Minibinder variants against Acinetobacter protoporphyrinogen IX dehydrogenase

The target is protoporphyrinogen IX dehydrogenase [quinone] from Acinetobacter.

Target sequence: MKNILILFSTTDGQTLKISNYIKDILLGYGFKISVFSIDDYSKIDIKYDFILIGASIRYGKYSQSLYKFIENNLQELESINNGFFSVSATARKKGRDIPELDNYFKKFKEKTNWKPDIVGVFSGAINYPKYNIIDRYMIKFIMYLTNGPTNLSKTFEFTDWNKVSLFAIKIVDIFKYQNNFDSQ

Starting binder sequence: SNPYEFFMQVIRAFAAMPADASREEKNAAVKKIALKYTDEELDEMVRKQFGPEAAKELMEPFRKLKQ

Folding the sequences together gives this model.
């Protein structure tokens, strides 16, 4: 049985929702899955066969706690099969859900020595009623400028769940092909 | 340039509008505020508030709006 650790850094819950969706898919393939907030997790145990880190962007950047966690766990990340996924409203736009073209992921690569084995870039969600007053109007302004939704009474989900499913299958495929060769 | 002053003007303008304000009404309100600043000042404020990557995406809409 392969053990997978999913760590998330979220600003409004969509990264956690994506993490749980990936977990449910992987459970269906017989993996054992642990999901934690990166803020509640300090050191990666080498007993895991795969480490997945998901992080959301707010106001153009990932959290500093994400970078600190990666720095503190770099050896473990480099010794274990691993992946990263990014969640942003910008990824809702055509061509912005491709890791090589995503400016935020490019900046991520400049700020850390970790080079994830697989990478996903997903669109997130906007939950205006959940935000404090300043964030609510700041996000409304960003959406206004980028032709996104601005109704403060509503929640808007941009996530392409088929794309998330395909990303989860990439993780399965790492072990599926290995098992086929090792079964003899 | 002071990003707080600019963005608070935008926030106050949007808060004063009806929830169903049209795109045209929003354009007029934001344009009025944006015309108080040069493109260089706007770019600096956006970069300070949201970072240089976000500025690359937000400045084109600002320039179009000021036209």
């Amino acid at each position: 049985m392969k053990n997978i650790l999913i760590l998330f850094s979220t600003t409004d819950g969509q990264t956690l929702k994506i993490s749980n969706y990936i977990k449910d898919i992987l459970l269906g393939y017989g993996f054992k899955i642990s999901v934690f907030s990166i803020d509640d997790y300090s050191k990666i145990d080498i007993k895991y066969d795969f480490i997945l880190i998901g992080a959301s962007i707010r106001y153009g950047k990932y959290s500093q706690s994400l970078y600190k966690f990666i720095e503190n766990n770099l050896q473990e990340l480099e010794s274990i099969n691993n992946g990263f996924f990014s969640v942003s409203a910008t990824a809702r736009k055509k061509g912005r859900d491709i890791p090589e073209l995503d400016n935020y992921f490019k900046k991520f690569k400049e700020k850390t020595n970790w080079k994830p084995d697989i990478v996903g870039v997903f669109s997130g969600a906007i939950n205006y009623p959940k935000y404090n007053i300043i964030d609510r109007y700041m996000i409304k302004f960003i959406m206004y400028l980028t032709n996104g939704p601005t109704n403060l009474s509503k929640t808007f989900e941009f996530t392409d769940w088929n794309k998330v499913s395909l990303f989860a299958i990439k993780i399965v495929d790492i072990f599926k092909y290995q098992n086929n060769f090792d079964s003899q | 340039s002071n990003p707080y002053e600019f963005f608070m003007q935008v926030i106050r303008a949007f808060a004063a509008m009806p929830a169903d304000a049209s795109r045209e009404e929003k354009n007029a309100a934001v344009k009025k505020i944006a015309l108080k600043y040069t493109d260089e000042e706007l770019d600096e404020m956006v970069r300070k508030q949201f970072g240089p990557e976000a500025a690359k995406e937000l400045m084109e809409p600002f320039r179009k709006l000021k036209q």

All structures and binding effects here are computed rather than measured, and may be mistaken.

For the L65I variant, the predicted binding affinity improves. In binder helix 4, L65 only grazes target Y144, whereas isoleucine packs against it, perhaps because its branch lies nearer the backbone. This variant becomes the current lead.

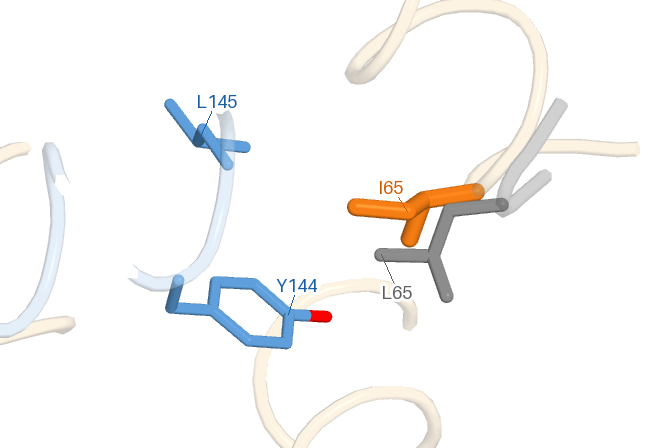
L65I beside target Y144 and L145, with the old side chain gray, the new one orange and target residues blue. Here and below, any dashes link polar atoms that lie close in one sampled model; some don't hold up in repeat predictions, and the text doesn't count them.

Scoring F14G suggests much poorer binding to the target. F14, in binder helix 1, lies against target Y137, K140, F141 and Y144, and with glycine the binder cannot be placed reliably. Glycine removes a broad nonpolar surface and may also loosen the helix. F14 stays.

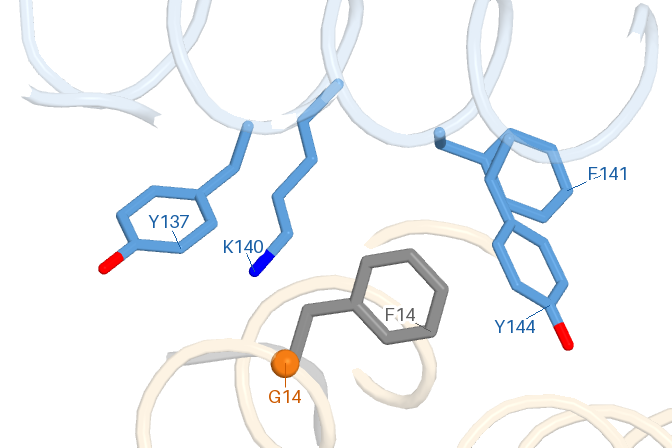
F14G with target Y137, K140, F141 and Y144.

Swapping in E53D and L58I, both in helix 4, is expected to weaken binding. E53 reaches target N103, Y104 and K107, forming a salt bridge with the lysine, while the shorter aspartate reaches only N103. I58 largely loses the leucine's packing against target L145, and binder F14 and F62 lose contacts too. Reach may matter at either position, and neither replacement is kept.

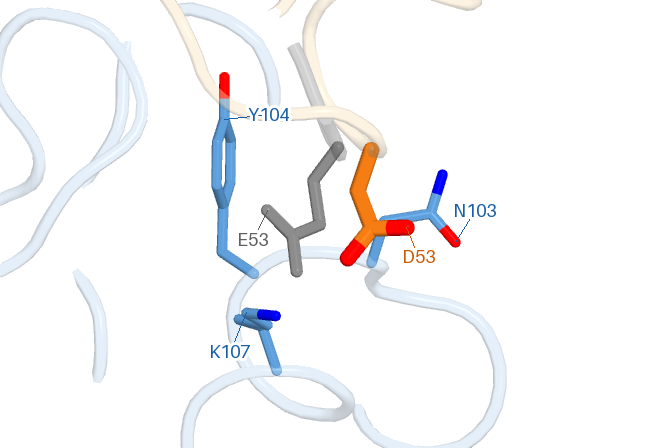
E53D with target N103, Y104 and K107.

For the V30Y variant, the modelled affinity declines sharply. V30, in binder helix 2, sits against target F141 and Y144. The variant gives no trustworthy complex, plausibly because tyrosine is too large for the space beside these rings. The current lead keeps V30.

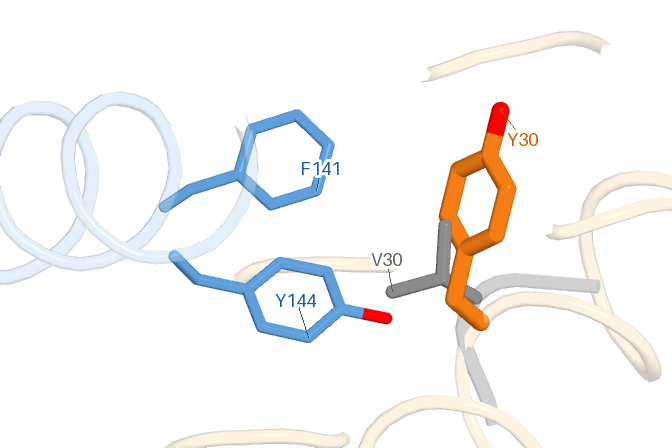
V30Y with target F141 and Y144.

Scoring F14W with F62V suggests essentially unchanged binding. Tryptophan holds target K140, F141 and Y144 but gives up Y137, and valine in helix 4 holds target L145 but gives up F141. Other contacts shift: binder E57 gains a salt bridge to target K93, for example, while binder V30 leaves target Y144. Gains and losses may cancel, and the pair is set aside.

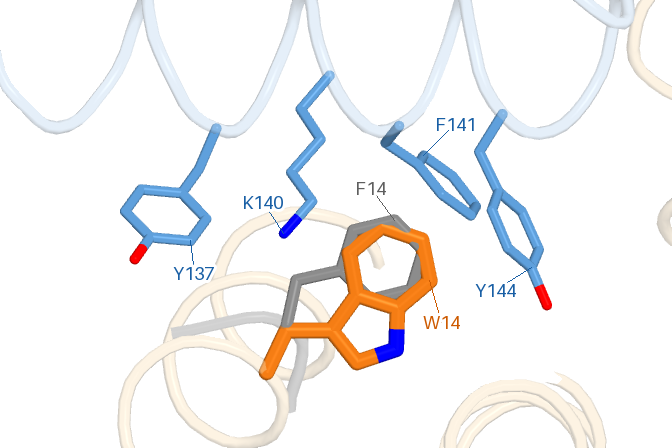
F14W with target Y137, K140, F141 and Y144.

Swapping in P3A is predicted to leave an equally good binder. Neither residue, near the start of helix 1, makes lasting contact with the target, which fits the result. P3 remains.

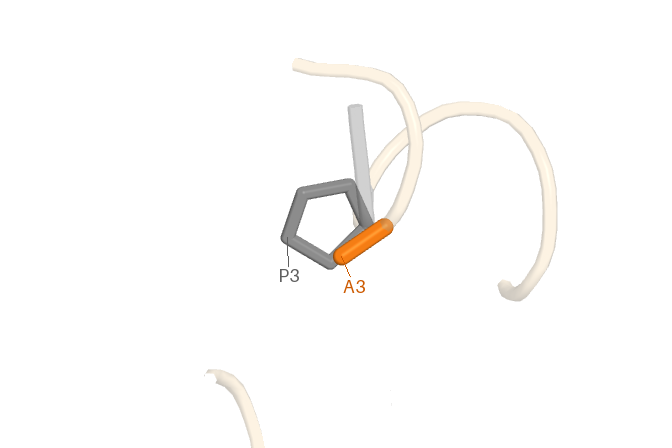
P3A, with no target residue close enough to draw.

For the variant with N27D and A54L, the computed affinity improves greatly. In helix 4, A54 only brushes target Y104, whereas leucine extends to the target loop residues Y59 and G60. In helix 2, aspartate preserves the asparagine's hydrogen bond to target Y144 and adds one through its own backbone. The added nonpolar packing is a plausible cause, though this step does not separate the replacements. Both join the current lead.

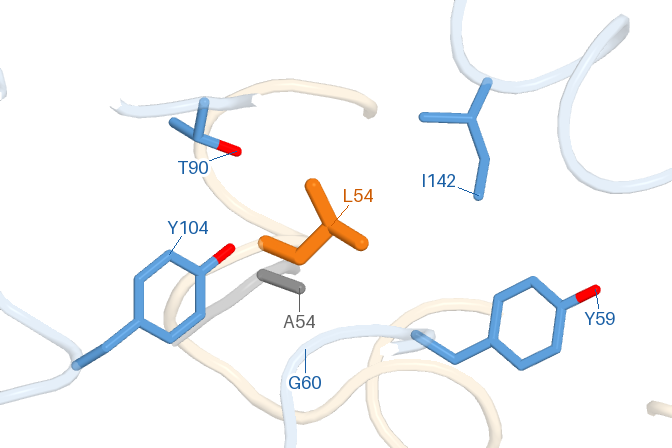
A54L with target Y59, G60, T90, Y104 and I142.

Scoring the reversion I65L suggests little change in binding. Packing against target Y144 fades and binder D27 loses its backbone hydrogen bond, while binder K26 gains a hydrogen bond to target T150. The earlier advantage of isoleucine thus seems to depend on the surrounding sequence. The current lead retains I65.

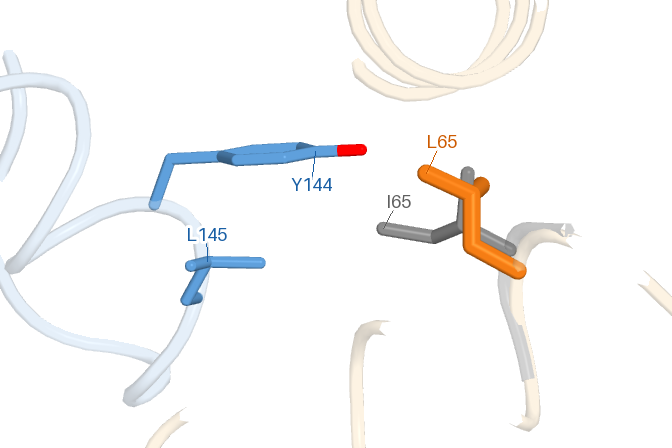
I65L with target Y144 and L145.

Swapping in R23I and D27N, both in helix 2, is expected to give a weaker binder. Isoleucine still touches target Y144 but cannot make the arginine's hydrogen bond to its backbone. N27 packs against and hydrogen-bonds to the same tyrosine, without the extra backbone bond of D27. The thinner polar network may explain the decline, and both replacements are dropped.

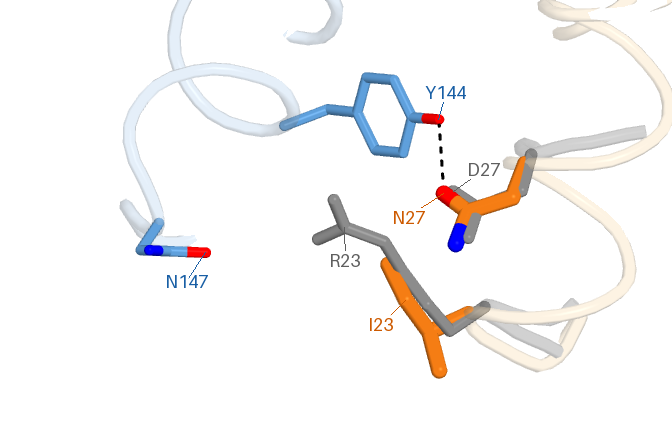
R23I and D27N with target Y144 and N147.

For the variant with V10Y and F50M, the predicted affinity declines. In helix 1, tyrosine keeps the valine's contact with target F141 and adds a hydrogen bond to its backbone. In helix 3, methionine meets target Y59, M138 and I142, just as phenylalanine does. These contacts do not explain the loss. V10 and F50 stay.

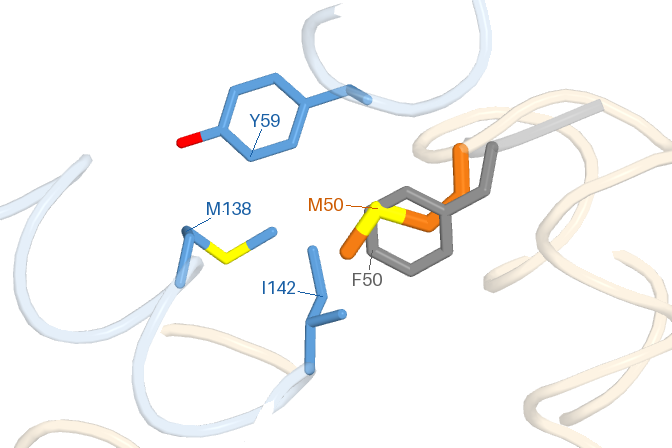
F50M with target Y59, M138 and I142.

Scoring D27L with F62L suggests about the same binding. L27 keeps the backbone hydrogen bond to target Y144 but has no polar side chain to offer, and L62 touches target L145 without reaching F141. Binder F6 picks up that ring, while binder R23 loses its hydrogen bond to target Y144 and binder I65 its packing there. The pair is not carried forward.

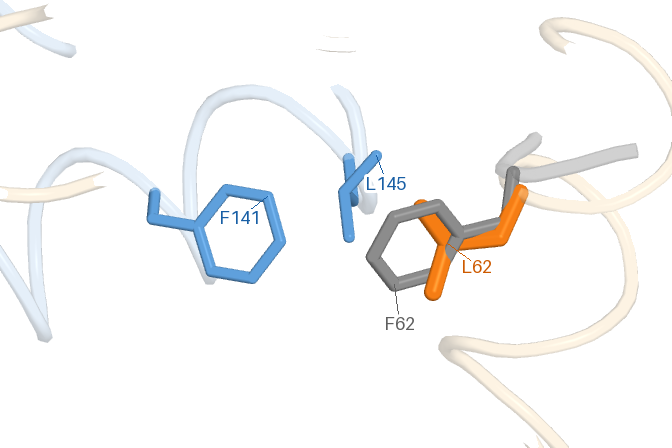
F62L with target F141 and L145.

Swapping in F7L and R23W is predicted to leave a far weaker binder. In the current lead, F7 in helix 1 rests on target M138 and F141, and R23 hydrogen-bonds to the backbone of target Y144. The variant has no dependable placement, so the cause could be the lost ring at position 7, the rigid bulk at position 23, or both. Neither is kept.

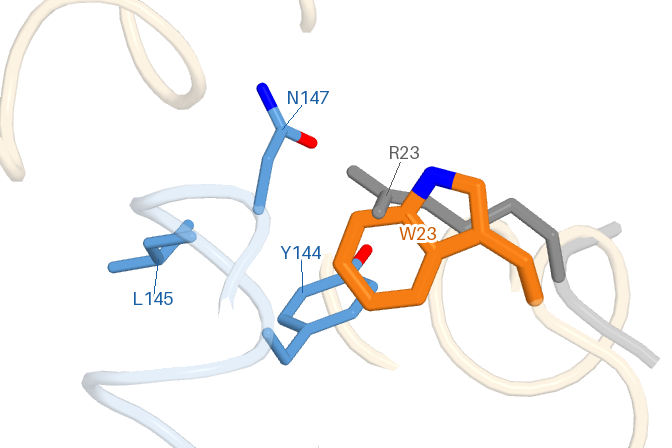
R23W laid onto the earlier design's pose, with target Y144, L145 and N147.

For the variant with R23V and I65W, the computed affinity falls steeply. Both original residues contact target Y144, and the new arrangement is too uncertain to read. Valine lacks the arginine's reach and hydrogen-bonding group, and tryptophan may crowd the tyrosine. The current lead stands.

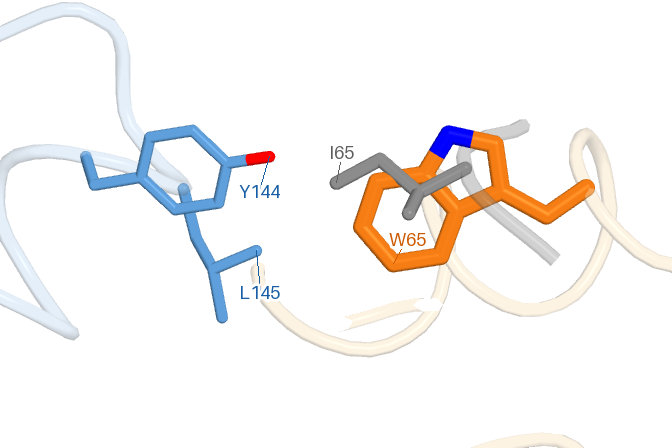
I65W with target Y144 and L145.

Scoring V10I with Q49Y suggests no real change in binding. Isoleucine packs against target F141 as valine does. In helix 3, Q49 skims target Y59, K61 and M138, while tyrosine settles on M138. Binder M8 loses contact with target I134, which may offset that gain. Neither replacement is adopted.

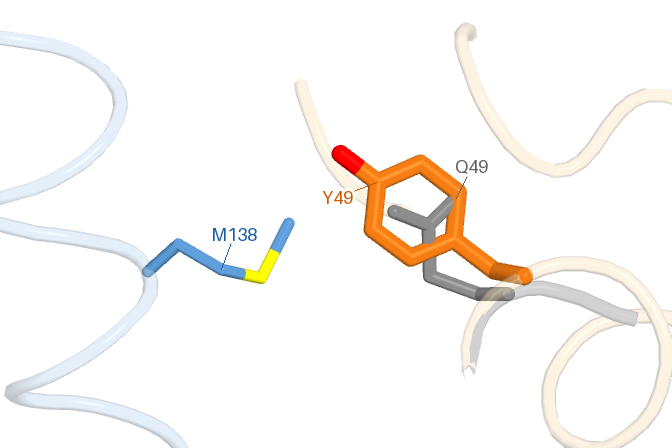
Q49Y with target M138.

Swapping in E53K and I65E is expected to weaken binding severely. No reliable complex emerges, but the old contacts suggest two reasons. Lysine puts a positive charge where E53 pairs with target K107, and glutamate puts a negative one where I65 makes nonpolar contact with target Y144. Both are discarded.

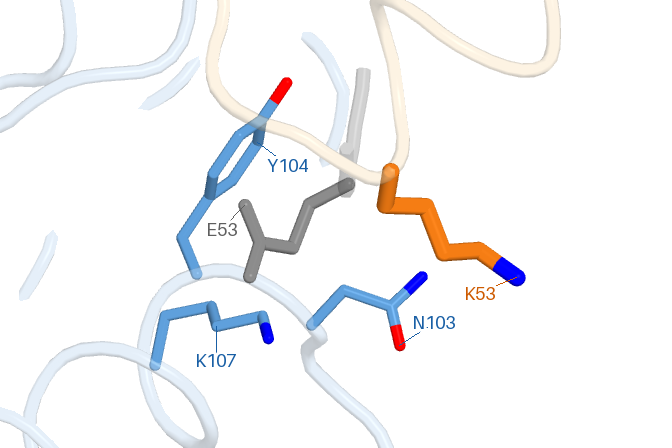
E53K with target N103, Y104 and K107.

For the variant with K26L and F62L, the modelled affinity improves. In helix 2, K26 touches only target Y144, while leucine also packs against K140 and T150. Binder A19, in a loop, gains packing and a backbone-to-backbone hydrogen bond with target L152, although binder F14 leaves target Y144 and binder D27 loses its backbone bond. L62 again cedes target F141 to binder F6. Since F62L brings no gain alongside D27L, K26L is the likelier contributor, but it is not tested alone. Both enter the current lead.

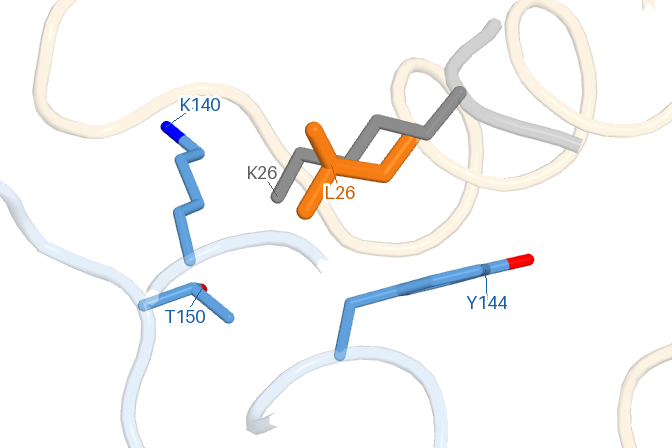
K26L with target K140, Y144 and T150.

Scoring T38S suggests unchanged binding to the target. This binder loop position has no persistent target contact with either small hydroxyl side chain, and T38 stays.

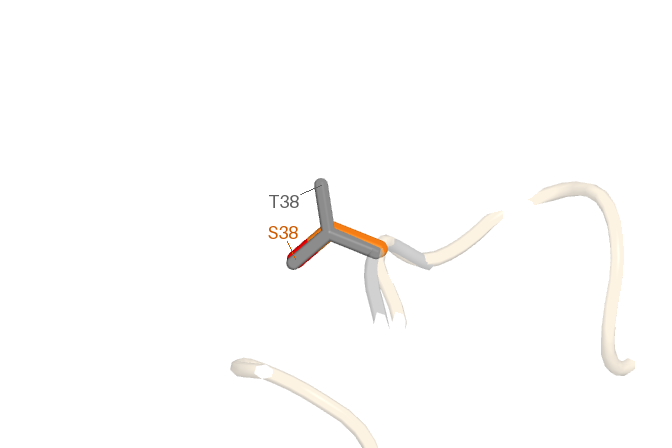
T38S, with no target residue close enough to draw.

The best design overall carries K26L, N27D, A54L, F62L and L65I, and is predicted to bind far better than the start, with a confidently modelled interface.

Final binder sequence: SNPYEFFMQVIRAFAAMPADASREELDAAVKKIALKYTDEELDEMVRKQFGPELAKELMEPLRKIKQ

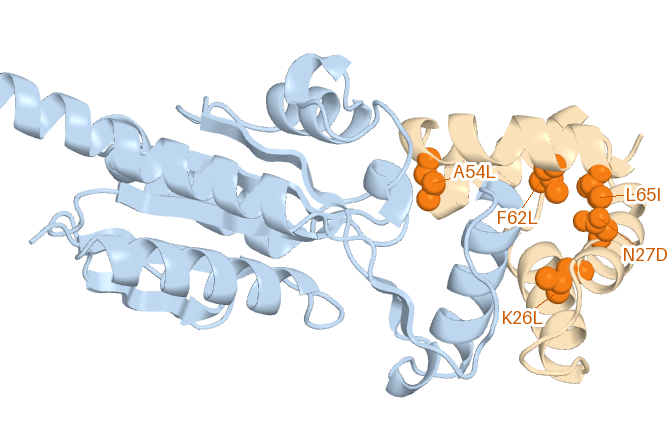
The whole final complex, with the target pale blue, the binder pale orange and side chains that differ from the start as orange spheres.

The predictions favor a binder that covers the target helix from I134 to L145 with a closely fitted nonpolar face. Binder F6, F7, V10, F14 and V30 surround target F141, with a large aromatic preferred at position 14 and a compact side chain at 30. Valine or isoleucine appears to serve at 10. Binder F50, L58, P61 and L62 extend this face across target M138, I142 and L145. Leucines at binder positions 26 and 54, each introduced as part of a favorable pair, reach the neighboring target loops. Either isoleucine or leucine is acceptable at 65, which makes no steady contact in the final model.

Among polar residues, the predictions favor binder R23 hydrogen-bonding to target Y144 and N147, and binder E53 near target K107. Binder E57 pairs with target R96 but is never varied, and binder D27 bonds to target Y144 but seems replaceable. The clearest things to avoid in the binder are glycine at 14 and tyrosine at 30. On the less certain evidence of paired replacements, the predictions also disfavor hydrophobic residues at 23, a shorter or positive side chain at 53, tryptophan or glutamate at 65, and V10Y combined with F50M.